# Shaping a minibinder against a Katanobacteria DUF5667 protein

The target is a DUF5667 domain-containing protein from Katanobacteria, and the sequence used here may be just one domain of it. The binding site lies near the end of that sequence, along a helix and its flanking loop residues.

Target sequence: MLTWDEGSELIPYSTFKDSLRKSMELDENEQPSAIAEAYVKFTRDLREQIPEDNPKRAKAELDEREAQALADYLESRRKPPSKLDDKTLTALSNSLTTISAFLETVDGKMPKTLSILHLDVNMQIMKNEEADY

Starting minibinder: SNKMKKLIKKIKELANKVERLIKEKEERGKRLKEFLKAVKGHEDAEEEEVKKMIKELKQLIEDNEKDIKDLKESLKFLRKLAKYFEARQ

The two are predicted to dock like this:
Amino acid sequence: MLTWDEGSELIPYSTFKDSLRKSMELDENEQPSAIAEAYVKFTRDLREQIPEDNPKRAKAELDEREAQALADYLESRRKPPSKLDDKTLTALSNSLTTISAFLETVDGKMPKTLSILHLDVNMQIMKNEEADY
Amino acid sequence: SNKMKKLIKKIKELANKVERLIKEKEERGKRLKEFLKAVKGHEDAEEEEVKKMIKELKQLIEDNEKDIKDLKESLKFLRKLAKYFEARQ
Repeated sequence: MLTWDEGSELIPYSTFKDSLRKSMELDENEQPSAIAEAYVKFTRDLREQIPEDNPKRAKAELDEREAQALADYLESRRKPPSKLDDKTLTALSNSLTTISAFLETVDGKMPKTLSILHLDVNMQIMKNEEADY
Repeated sequence: SNKMKKLIKKIKELANKVERLIKEKEERGKRLKEFLKAVKGHEDAEEEEVKKMIKELKQLIEDNEKDIKDLKESLKFLRKLAKYFEARQ
């Protein structure tokens, strides 16, 4: 792995953690969109710092697309998880899993609406695995 | 006869597919049970929407166990059928 792993705990990680701490101070109904936007910025900052020929670049690009999918989902007047395609469900699940892990590192708490969304998305993924037959 | 040997081979191939499907269903059952445990231990487990998920998860687990039971009966039948035709060669 390249120099990114060796010093990458610096600016994007601390910026995201600070954004999460600030989000916890918002009204609970405002926290989901604030967290999702902070996560989009975080994943974009990380992708921009990884050279295009680095093996980690493809994952960074995927992480950013998945973060954007969560932000887009929260902004729309949208379909329930049961109406989302598998790619979108996976994007939401991966983004929320990562956000949850970072919130834990700052002693933050996943907002209830995101927490329930995360369970609902994972439930739908499991239901869809059965329907593929 | 050559037709009998082809039939026996196809029965065994189908039995192998059923056995793989049983293993897939068993892995799904493990994942469903692990998820149910996580949902029950979740901070928001008392929310009505989460209670409905728990009920649905329990139903999914029961359905999956019934599927496994039915597939195991089918596998048993296919193996008996292959042995029956082998004895007639």

All structures and binding changes described here are computed, and none is measured at the bench.

The target helix has a hydrophobic middle made of I116, L119, M123 and M126, bordered by D120 and K127. K109, K112 and S115 lie toward one end, and E129, E130 and Y133 toward the other. The binder has 89 residues, so any higher number belongs to the target.

The binder meets this site with two helices and the loop between them. Its first helix reaches from the target's glutamates to the hydrophobic middle, its loop faces the lysine end, and its second helix runs back along the middle. Each design makes one or more swaps in the baseline, meaning the best design so far.

## The loop and the helices on either side

The first design makes the swap H42→F in the binder's loop. What this does, basically, is reduce predicted binding. H42 hydrogen-bonds to the target's S115 and rests against L119. Phenylalanine keeps a ring but has no nitrogen to make that bond, which may contribute to the loss. The variant cannot be placed reliably on the target, so its new contacts are unknown. H42 stays.

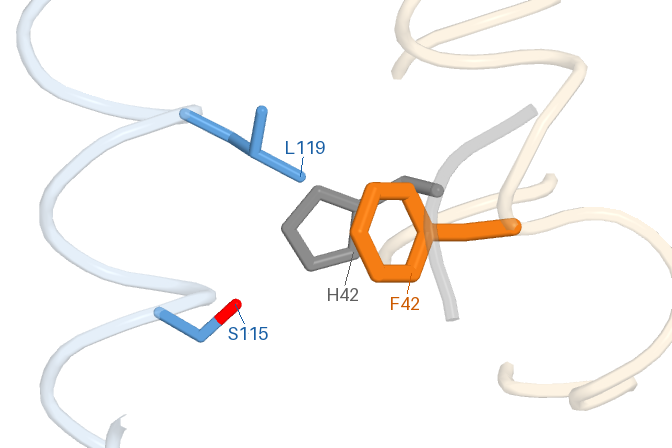
H42→F near target S115 and L119, with the variant laid onto the earlier design's pose, the old side chain in gray, the new one in orange and target residues in blue. Throughout, dashed lines are the polar contacts of just the one model drawn; the discussion ignores those that don't recur across predictions.

Next comes K25→R in the first helix. Here the swap keeps predicted binding about steady. K25 has no lasting contact with the target, and the longer arginine only grazes E130. Trading one positive side chain for another at the rim seems to matter little, and the starting design remains the baseline.

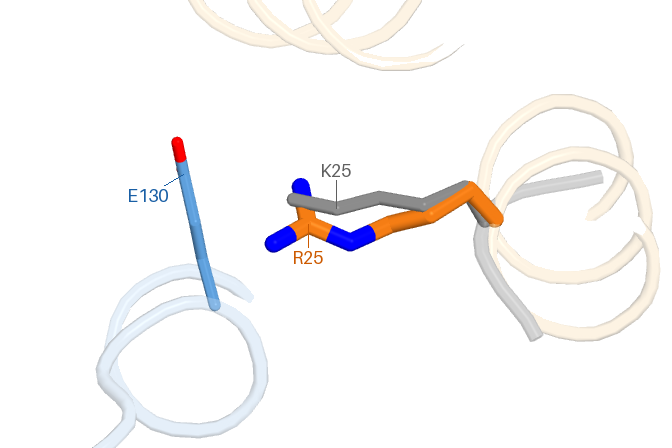
K25→R beside target E130.

Another design pairs E24→M with K25→A, both in the first helix. Benchmarked against the baseline, it ranks far lower for predicted binding. Beforehand, E24 just brushes the target's Y133 and K25 has no stable partner, and afterward no dependable binding arrangement emerges. Such slight contacts do not explain so large a loss. Both swaps are dropped.

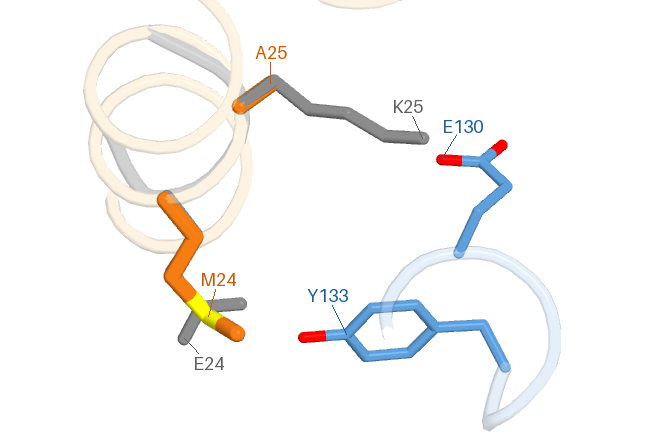
E24→M and K25→A, overlaid on the earlier design's pose, with target E130 and Y133.

K25→R now returns alongside the loop swap D44→R. What the pair does is sharply reduce predicted binding. D44 lies against the target's K112 and hydrogen-bonds to S115, while the variant's position on the target is uncertain. Since K25→R alone is about neutral, suspicion falls on R44, which would put a positive charge beside a target lysine. The baseline is unchanged.

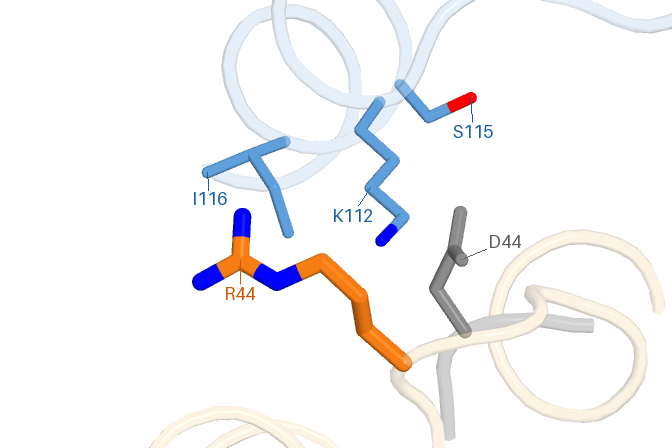
D44→R with target K112, S115 and I116.

A broader design combines R31→K in the first helix, H42→S and D44→Y in the loop, and V50→A in the second helix. Here the swaps lower predicted binding. In the baseline, R31 forms a salt bridge with the target's E129, H42 and D44 hydrogen-bond to S115, and H42 and V50 lean on L119. Serine and alanine may leave L119 poorly covered, but without a trustworthy model of the complex this is conjecture. No single swap can be blamed, and the set is discarded.

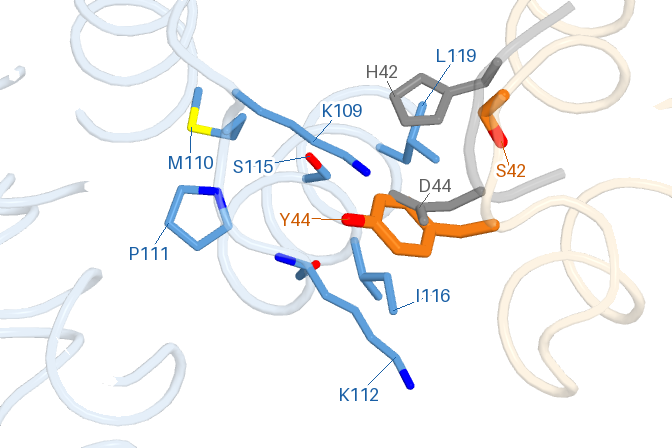
D44→Y and H42→S among target residues including K109, K112, S115 and L119.

The next design makes R31→S in the first helix and L57→W in the second. Set against the baseline, it ranks far lower for predicted binding. Serine cannot replace the salt bridge from R31 to the target's E129, and tryptophan may be too bulky where L57 sits against M123. Either or both could be responsible, since the variant has no clear placement to inspect. Neither is kept.

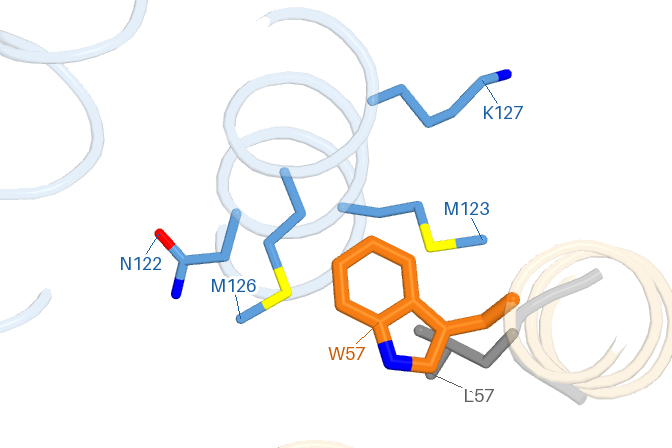
L57→W, overlaid on the earlier design's pose, with target N122, M123, M126 and K127.

## The charged ends of the site

Back in the loop, D44→L is tried alone. What it does, basically, is boost predicted binding. Leucine still rests on the target's K112 but gives up the hydrogen bond to S115, and the binder's E47 loses touch with I116.

Why might removing an acid from beside a lysine help? Lysine carries its charge at the tip of a hydrocarbon stem, and a nonpolar neighbor may cover that stem at less cost than an aspartate, which must shed water to do so. The swap also thins the negative charge around the binder's E43 and E47. This design becomes the baseline.

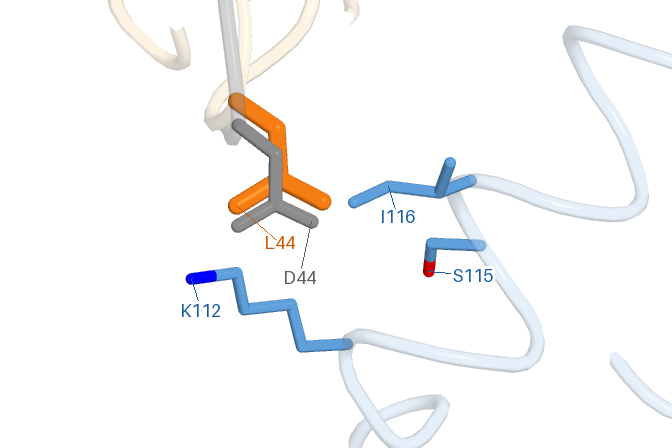
D44→L with target K112, S115 and I116.

At the other end of the site, the first helix takes R31→K by itself. Here the swap lowers predicted binding. The salt bridge to the target's E129 disappears, leaving lysine only skimming M126, and the binder's L21 comes off Y133. Arginine's longer reach and broader charged group may suit this particular baseline better, so equal charge does not guarantee an equal contact. R31 stays.

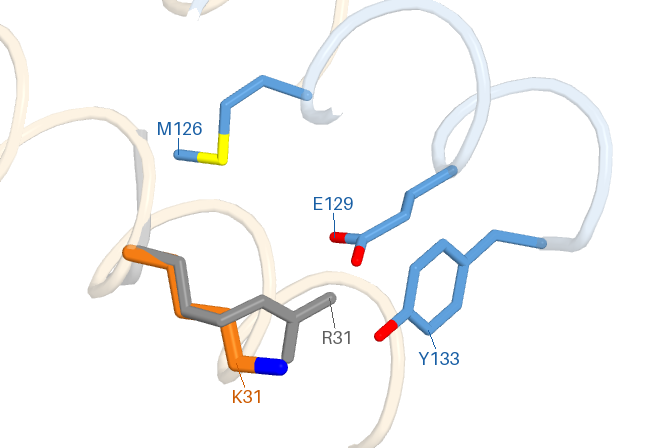
R31→K with target M126, E129 and Y133.

K25→R is then tried with L44 in place. Compared with the baseline, the variant ranks about equally for predicted binding. In this baseline K25 forms a salt bridge with the target's E130. Arginine instead lies against Y133, while the binder's L21 loses its own contact with that ring. The gains and losses appear to cancel, and the swap is not adopted.

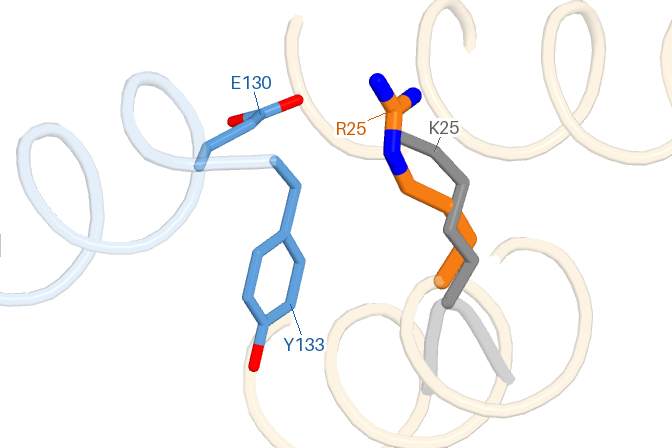
K25→R with target E130 and Y133.

The next swap is E43→Q in the loop. What it does, in short, is reduce predicted binding. E43 forms a salt bridge with the target's K109, which glutamine hardly reaches. Farther away, the binder's E24 leaves Y133, and its D67 no longer sits near E130. Glutamine is nearly the same size as glutamate but neutral, so the charge is probably what matters here. E43 is retained.

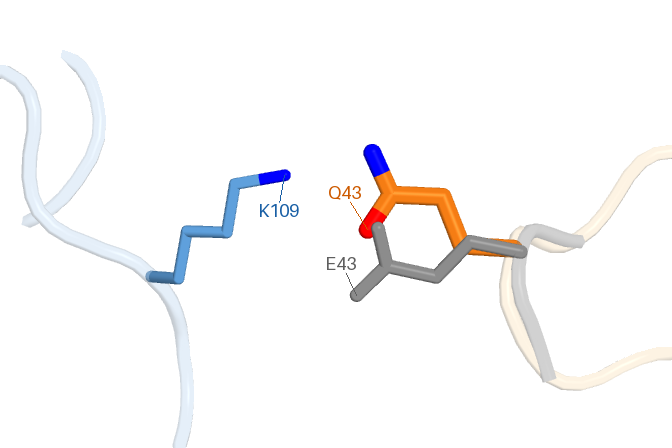
E43→Q beside target K109.

## The hydrophobic middle and its rim

This design joins F35→G in the first helix with E49→Q in the second. Here the pair lowers predicted binding. F35 spreads across the target's N122, M123 and M126, and glycine holds none of them. Q49 keeps the contact with I116 and removes a negative charge near D120, which ought to be harmless or helpful. The missing ring, together with glycine's tendency to loosen helices, is the likelier cause, although neither swap is tested alone. Both are set aside.

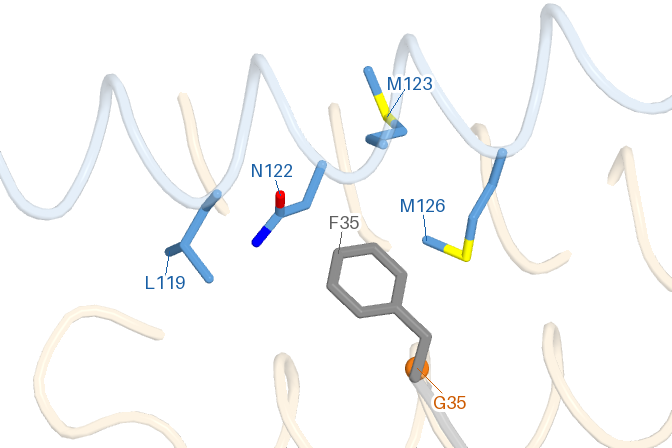
F35→G facing target L119, N122, M123 and M126.

The following design combines E24→L and K25→R in the first helix, L44→Y in the loop and K52→E in the second helix. Benchmarked against the baseline, it ranks higher for predicted binding. Y44 lies against both K112 and S115 of the target, where leucine meets only K112. R25 trades the E130 salt bridge for contact with Y133, which position 24 releases. Position 52 has no stable target contact either way, and the binder's D67 is no longer near the like-charged E130.

Tyrosine's broad ring plausibly helps, but it also appears in an earlier combination that fares worse, so the credit belongs to the group. All four swaps enter the baseline.

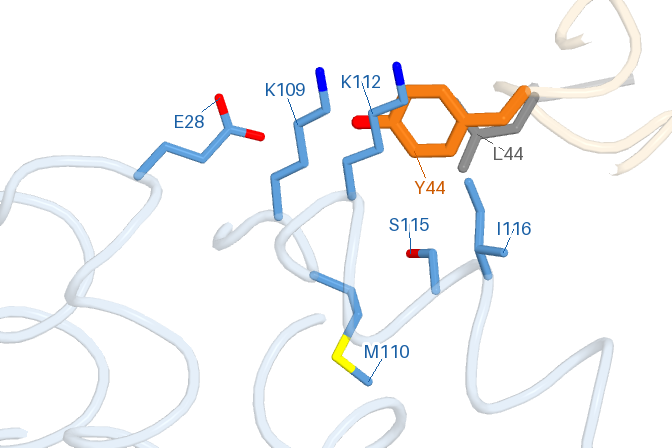
L44→Y among target residues including K109, M110, K112, S115 and I116.

Farther along the second helix comes F77→K. What it does, basically, is leave predicted binding about as it is. Neither side chain engages the target, which probably explains why such a large chemical change has so little effect. The binder's F35 slips off L119 at no evident cost. The baseline keeps F77.

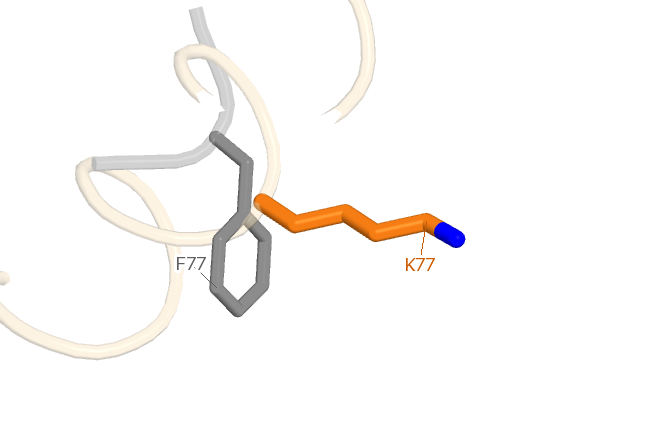
F77→K, with no target residue close enough to be drawn.

## Around the loop and the target's acidic residues

The loop now receives H42→Y. Here the swap lowers predicted binding by a wide margin. In this baseline H42 rests on the target's L119 without a hydrogen bond to S115, and tyrosine touches both residues, so the contacts do not explain the drop. Taken with the phenylalanine result, it suggests that this position tolerates larger rings poorly. More contact need not mean a better fit, and H42 stays.

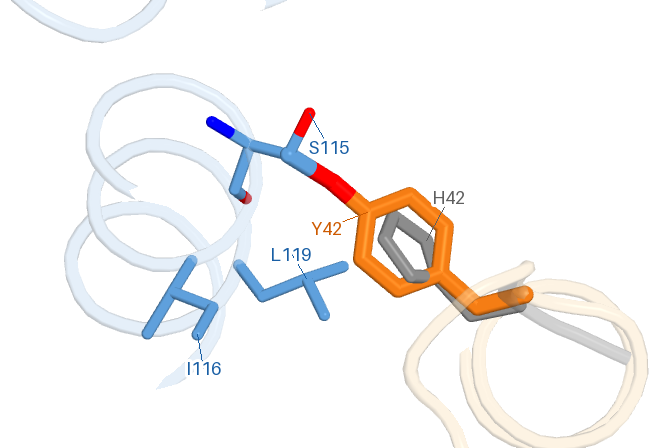
H42→Y with target S115, I116 and L119.

Another design makes R25→A in the first helix, H42→Y and E43→A in the loop, and E49→I in the second helix. Next to the baseline, it ranks far lower for predicted binding. No reliable complex emerges, but the swaps remove the arginine lying on the target's Y133 and the glutamate paired with K109. H42→Y is already costly alone, and any relief from removing E49's charge near D120 fails to make up the difference. None of these swaps is carried forward.

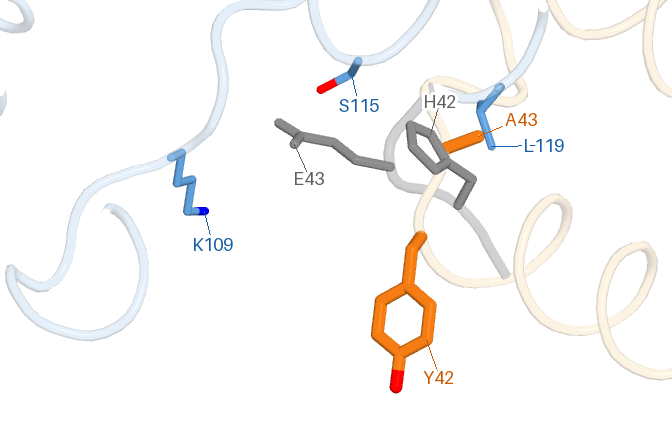
H42→Y and E43→A with target K109, S115 and L119.

R31→K in the first helix is now paired with D67→T in the second. What the pair does is boost predicted binding. This time K31 keeps the salt bridge to the target's E129 and also settles against M126. Elsewhere in the binder, L24 meets Y133, R25 gains a salt bridge to E130, and F35 comes off L119.

Neither D67 nor T67 holds a steady target contact, although losing a negative charge could ease long-range repulsion from the target's glutamates. Because R31→K alone does worse on an earlier baseline, its effect probably depends on T67, on the swaps adopted since, or on both. The pair is kept.

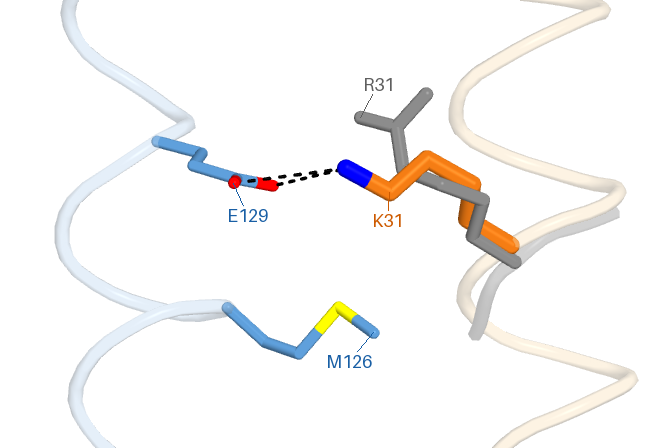
R31→K with target M126 and E129.

## The whole interface

This last design is the best overall, with predicted binding far better than at the start and a confidently modelled interface. Relative to the starting sequence, it carries E24→L, K25→R, R31→K, D44→Y, K52→E and D67→T.

Final minibinder: SNKMKKLIKKIKELANKVERLIKLREERGKKLKEFLKAVKGHEYAEEEEVKEMIKELKQLIEDNEKTIKDLKESLKFLRKLAKYFEARQ

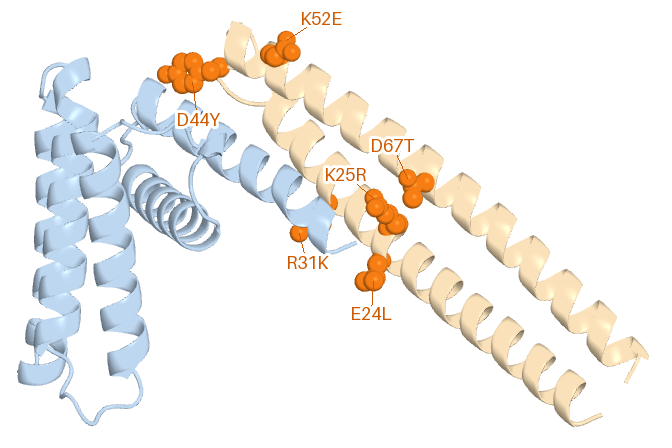
The final complex, with the target in pale blue, the binder in pale orange and the side chains that differ from the start as orange spheres.

The predictions favor a binder that covers the target's L119, M123 and M126 with hydrophobic side chains, here L32, F35, V50, M53 and L57. Designs that shrink F35 or V50, or enlarge L57, fare worse, though each carries other swaps too. In the loop, the favored pattern is histidine at 42, a negative charge at 43 facing the target's K109, and a sizable uncharged residue at 44, leucine or tyrosine, against K112.

Around this core, the best model matches charges. The binder's E47 and E56 pair with the target's K112 and K127, while R25 and R28 pair with E130 and join L24 against Y133. Position 31 does best with a positive side chain that actually reaches E129, which lysine manages only in some settings. The predictions argue against larger aromatic rings at 42, against neutralizing 43 and, less directly, against a positive charge at 44.